Side-chain swaps in a nanobody against an actinomycete amine oxidase domain-containing protein

Target sequence: MDARLLRAAYAEPRLRQLFPWVGMGELHFSRCTEPRWTWDLPFIAPMLGGGFCVGGPSRSQSVGPAPTAEAAIAMVLERLPPGCGRAFVGTPEELAEKEQSE

Starting nanobody: EVQLVESGGGVVQPGGSLRLSCAASGFTSDFGIMYWYRQAAGIERELIARIWFDGIIYYVDSVKGRFTISRDNSENTMYLQMNSLRAEDTGLYYCAKTDDSDSRRYPEIIWGQGTLVTVSS

The predicted pose of the binder on its target:
Amino acid sequence: MDARLLRAAYAEPRLRQLFPWVGMGELHFSRCTEPRWTWDLPFIAPMLGGGFCVGGPSRSQSVGPAPTAEAAIAMVLERLPPGCGRAFVGTPEELAEKEQSE
Amino acid sequence: EVQLVESGGGVVQPGGSLRLSCAASGFTSDFGIMYWYRQAAGIERELIARIWFDGIIYYVDSVKGRFTISRDNSENTMYLQMNSLRAEDTGLYYCAKTDDSDSRRYPEIIWGQGTLVTVSS
């Protein structure tokens, strides 16, 4: 994964609270720490010709291209849910159970 | 039932060409991101190409300029045109897609069974 993208993500406090993971050549941000992570936030991928594309939160949803890592991160930040805080220590299933009981 | 079926693998000489197909069935959405991976003996699967539903494409450096990914949404089929093949392209080629049918925070990744490509003189 491009080091500039990772550095830009770590520069952001809201993203540092989440659990970043890389899969399928894409940078994702999980709301939990244990596999198989959540996939319900915007994500970033490199694209042909340079730069990045931003997708999500649905796997069918494209947000658009970004010419720099910083621009891609800004697009993710703009689309984070308001209640998106510190990643839950647990699996996606355990997170889902916790959220239902609240 | 969601499934992916690869075809088009075979044996070719260096410099040759092959066209792989990946037929998708059972998915709720025709949209999404589709991927080609390959696996050489003794190595983990590696991503080689990705195509988004809106046509945004990515290739790893080792295949860029030689391979072309495309998709036909009306047939739910993805293709990989492989030109100027080299011995290092030998391996089992897989397609992959996420199952978007339940829009949960944890979609399943669906893999095909793979199609073998052998580049040898």

The site spans target strands carrying E26, F43, P46 and C53, and loops carrying M24, R36, W39, L48 and R59 to S62. The nanobody's CDR1 meets M24, E26, F43 and R59, CDR2 covers the largely nonpolar strand surface, and CDR3 reaches R36 and W39. Numbering is sequential along each chain, without an antibody scheme, and every swap is in the binder. All structures and outcomes are computed, and none is measured in an assay.

1. F31Y with D54T scores far below the starting design. Binder F31 originally grazes target S60, while D54 hydrogen-bonds to target S62. Threonine may be unable to keep that bond, but the mutant has no reliable modelled pose to confirm this.

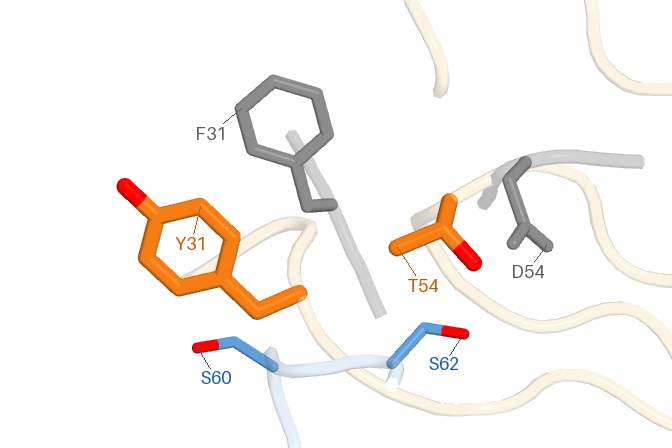
F31Y and D54T near target S60 and S62, with old side chains gray, new ones orange and target residues blue. These views use one predicted model apiece and draw its polar contacts as dashes; the discussion ignores those that don't recur across predictions.

2. R50M with I56A also scores far below the start. Binder R50 hydrogen-bonds to the target backbone at G25 and P46, and I56 rests on target M47 and C53. The mutant's placement is uncertain, but methionine's side chain cannot donate those bonds and alanine offers less nonpolar surface.

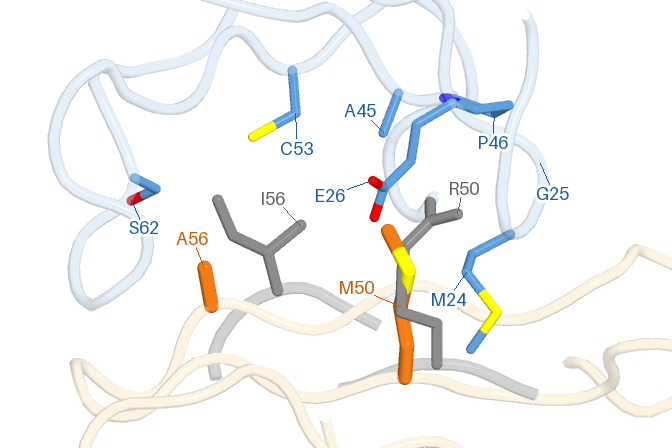
R50M and I56A near target G25, P46 and C53.

3. Pairing W52Q with P107M gives a score far below the start. Binder W52 lies across target F43, C53, V54, G55 and S62, and P107 meets target W39. Polar glutamine plausibly suits the former patch poorly, although no dependable pose emerges.

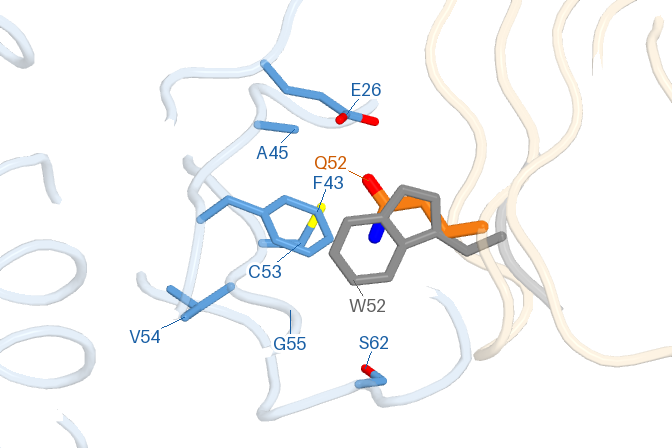
W52Q laid onto the earlier pose, near target F43, C53 and S62.

4. T98A with Y106S scores far above the start and becomes the working design. A98 keeps target W39 and R59 but releases M24. S106 gives up the tyrosine's packing on target W39 and P92, stays against R36 and hydrogen-bonds to the W37 backbone. Smaller side chains may let CDR3 settle more comfortably, though neither swap is tested alone.

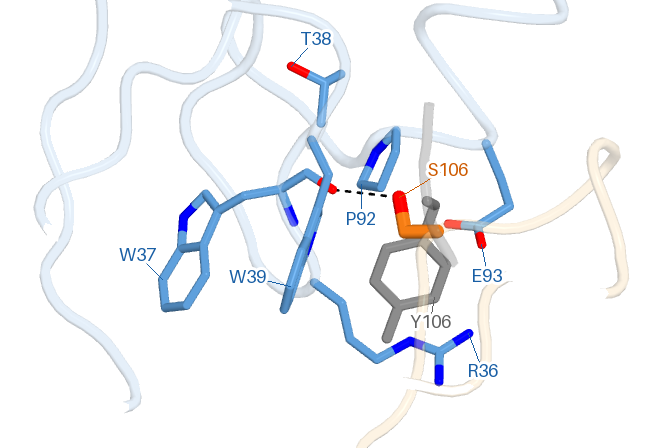
Y106S near target R36, W37, W39 and P92.

5. The mutant carrying W52F, A98T, R105Y and S106A scores far below the working design. It removes a positive charge near target R36, which should ease repulsion, but also shrinks the ring on target F43, restores threonine at 98 and deletes the hydroxyl available to the target W37 backbone. Without a trustworthy pose, the cause stays open.

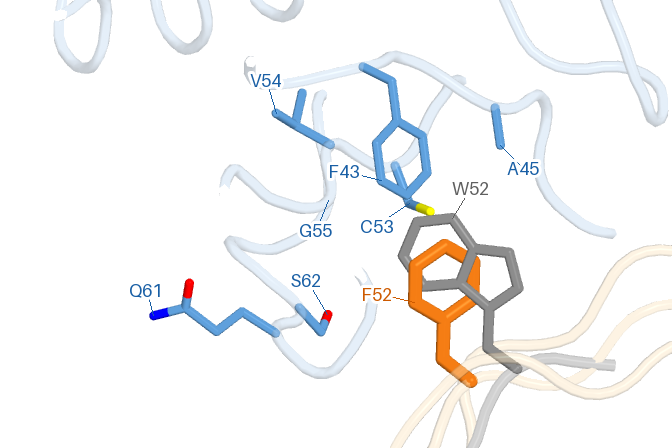
W52F near target F43, C53, V54 and G55.

6. R50H with I57R scores above the working design, and both swaps are kept. H50 preserves the hydrogen bond to the target P46 backbone and adds packing against that proline, which may explain the gain. Position 57 bonds to target L48 backbone to backbone, an interaction that survives the change of side chain. Elsewhere, binder I109 gains target W39 and binder F53 loses target Q61.

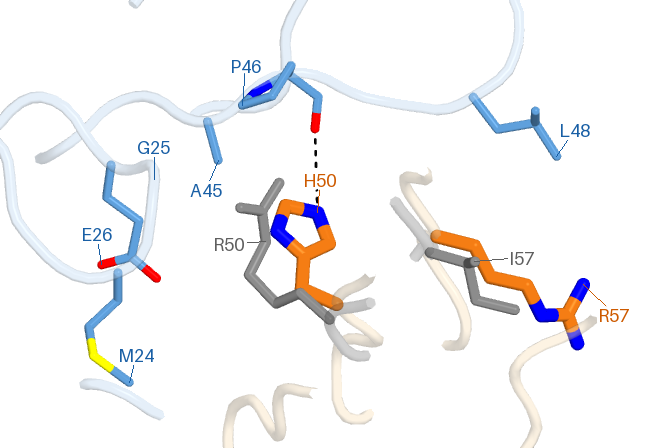
R50H and I57R near target P46 and L48.

7. Together, D30G, W52F, F53P and Y59W score above the working design and are carried forward. F52 trades target V54 and G55 for A45, keeping F43, C53 and S62. P53 rests on target S60, where phenylalanine had no stable partner; G30 still only brushes S60, and W59 stays on target L48. Binder I56 picks up target M47, and the backbones of binder S29 and I33 gain hydrogen bonds to target S60 and R59, respectively. Flexible glycine and rigid proline may help reshape the loops.

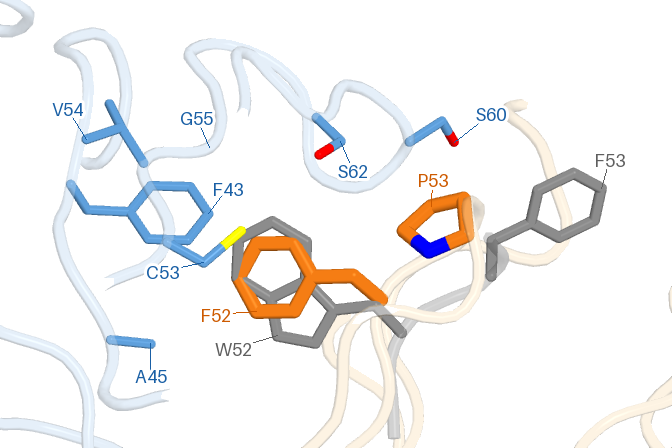
W52F and F53P near target F43, A45, C53 and S60.

8. F52Y with D100Y scores far below the working design and cannot be placed with confidence. The first swap may push a hydroxyl into the nonpolar patch of target F43, A45 and C53. The second replaces an aspartate bonded to the target R59 backbone with a bulky ring.

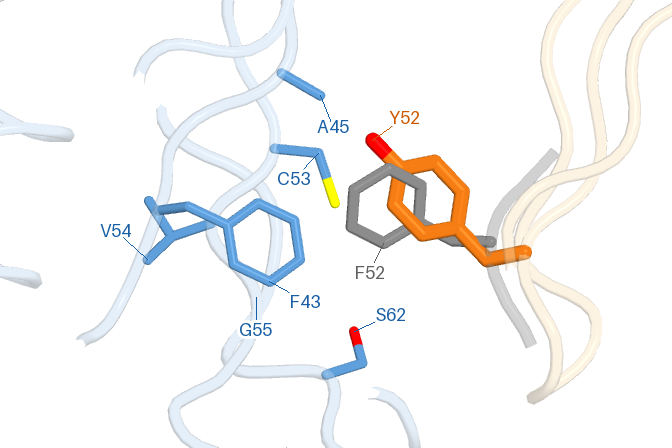
F52Y near target F43, A45 and C53.

9. With P53A, W59Y, A98T and I109V, the score falls far below the working design. Y59 and V109 retain target L48 and M24, and T98 even hydrogen-bonds to target R59. However, A53 leaves target S60, and binder S29 and I33 lose their backbone bonds, suggesting a poorer fit along that target loop.

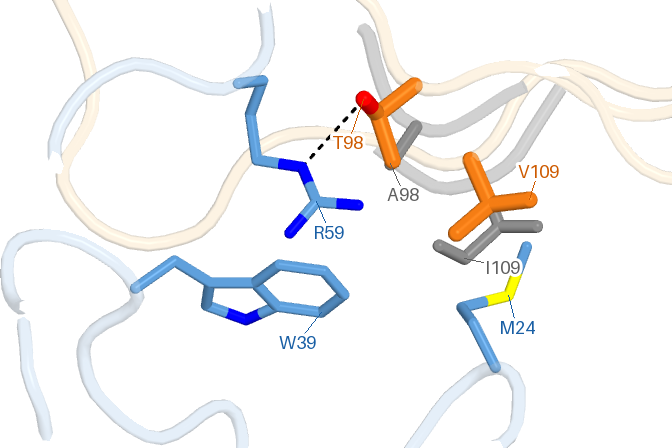
A98T and I109V near target M24, W39 and R59.

10. G32T with Y58M scores far below the working design. T32 adds packing on target R59 and S60, but M58 only skims the target where tyrosine lay against P46 and M47. Binder H50 also loses P46, and binder S29 its bond to S60. A flat ring at 58 may support this region better than a flexible chain.

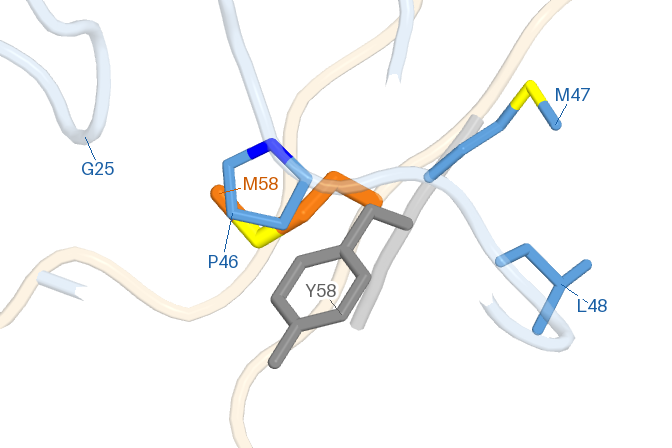
Y58M near target P46, M47 and L48.

11. Combining S29D, Y35F, I56P and Y58F puts the score far below the working design. D29 and F58 preserve their predecessors' contacts, while P56 loses target P65. F35 still meets target M24 but lacks the hydroxyl that bonded to E26 and R59. That loss is a plausible cause, and a new salt bridge from binder R105 to target E93 does not rescue the mutant.

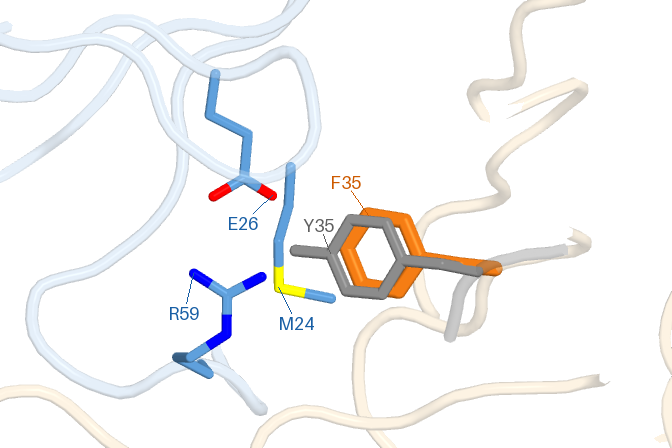
Y35F near target M24, E26 and R59.

12. The mutant with Y35W, I56L, R57Y and S106Y scores far below the working design. W35 keeps a bond to target E26 but not R59, L56 moves from target M47, C53 and P65 to S62, and Y57 loses target L48. Y106 gains packing on target W21 and W39. The binder shifts as a whole, so individual effects are hard to separate.

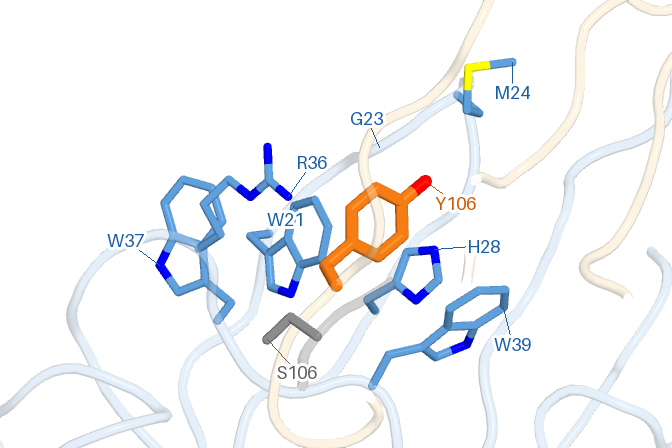
S106Y near target W21, R36, W37 and W39.

13. F31S with F52M scores far below the working design. Position 31 remains peripheral, whereas M52 keeps target C53 and S62 but loses F43 and A45. The backbone bonds of binder S29 and I33 also disappear. Hydrophobicity alone seems insufficient at 52, where a ring may fill the patch better.

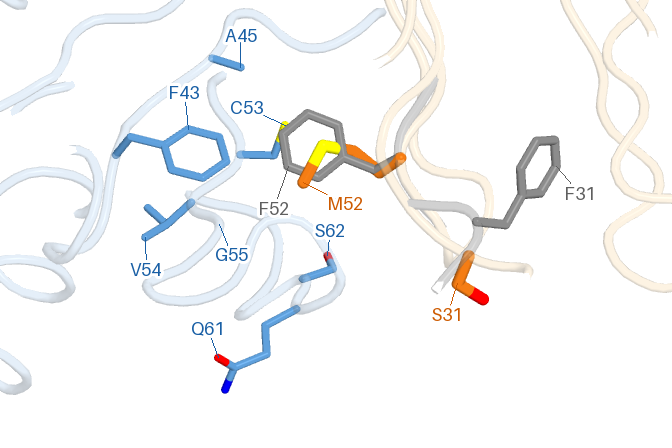
F52M and F31S near target F43, A45, C53 and S62.

14. H50V, P53L, W59I and A96M jointly score far below the working design, with no credible pose. Valine cannot reproduce histidine's side-chain bond to target P46. The other swaps alter residues lying on target S60 and L48 and add bulk near M24, so any could contribute.

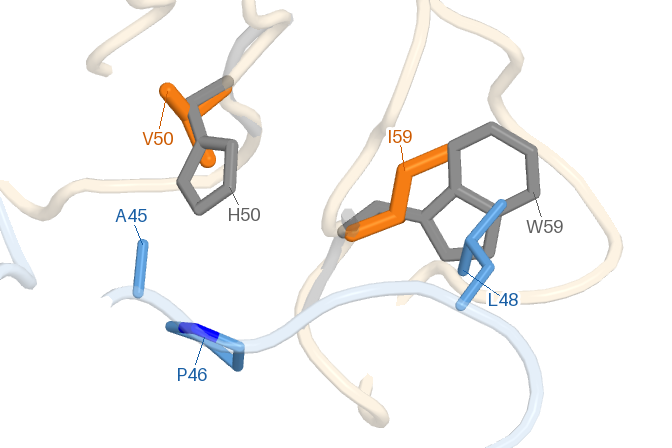
H50V and W59I laid onto the earlier pose, near target A45, P46 and L48.

15. For R57I with D100Q, the score is far below the working design. I57 loses the backbone pairing with target L48, Q100 loses the bond to the target R59 backbone, and binder H50 moves from target P46 to E26. Isoleucine supports that pairing in the starting design, so its loss probably depends on the surrounding swaps.

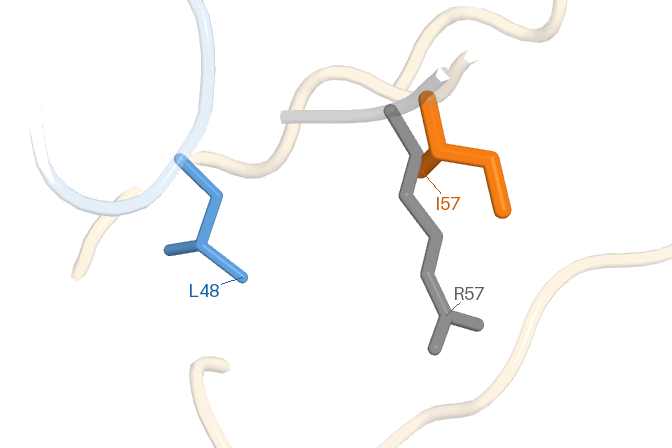
R57I beside target L48.

16. W59Y with S106V scores far below the working design. Y59 stays on target L48, and V106 nestles among target W21, R36, W37 and W39, adding backbone hydrogen bonds. Meanwhile, binder A98 loses target W39 and R59, and binder D100 loses its bond to R59. The local gain may pull the rest of CDR3 out of place.

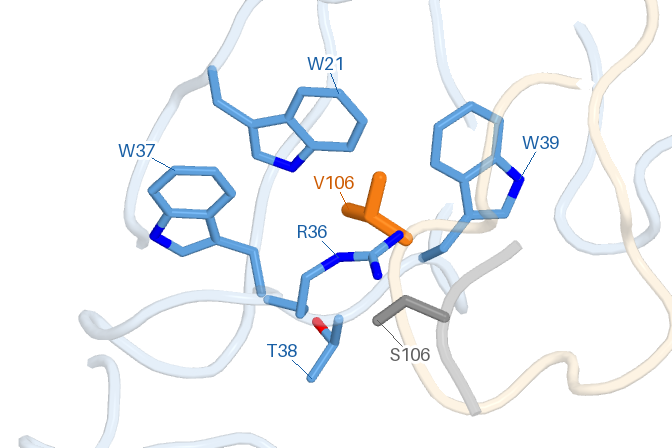
S106V near target W21, R36, W37 and W39, with the old binder laid onto the new pose.

The best design overall is mutant 7, which carries D30G, R50H, W52F, F53P, I57R, Y59W, T98A and Y106S. It scores far above the start, and its interface is predicted with confidence.

Final sequence: EVQLVESGGGVVQPGGSLRLSCAASGFTSGFGIMYWYRQAAGIERELIAHIFPDGIRYWVDSVKGRFTISRDNSENTMYLQMNSLRAEDTGLYYCAKADDSDSRRSPEIIWGQGTLVTVSS

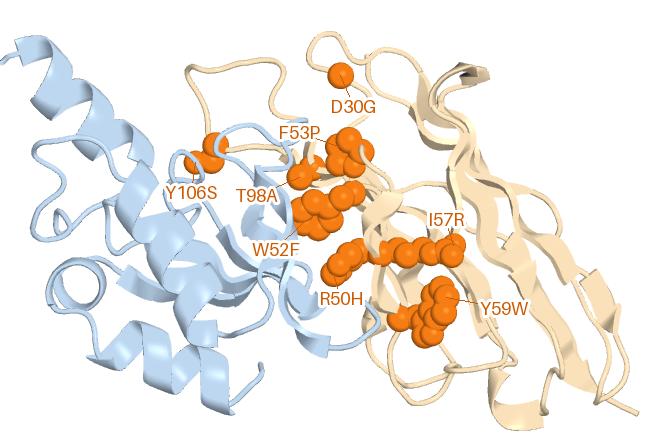
The final complex, with the target pale blue, the binder pale orange and side chains that differ from the start as orange spheres.

Because every mutant combines swaps, preferences at single positions are inferences. On the target's strands, the predictions favor a compact CDR2 surface: phenylalanine at 52 over target F43, A45 and C53, isoleucine at 56 against M47, and histidine at 50 with a ring at 58 around P46. Binder R57 and W59 flank target L48, with R57 pairing through its backbone. In CDR1, the predictions favor tyrosine at 35, bonding to both target E26 and R59, and a loop shape that lets the backbones of binder S29 and I33 reach target S60 and R59, with binder P53 also against S60. In CDR3, they favor small residues at 98 and 106, namely alanine and serine, and aspartate at 100 against the target R59 backbone.

The changes to avoid, on these predictions, are polar or flexible side chains at 52, loss of the hydrogen bonds at 35, 50 and 100, and extra bulk at 98 or 106, even where it adds local contacts.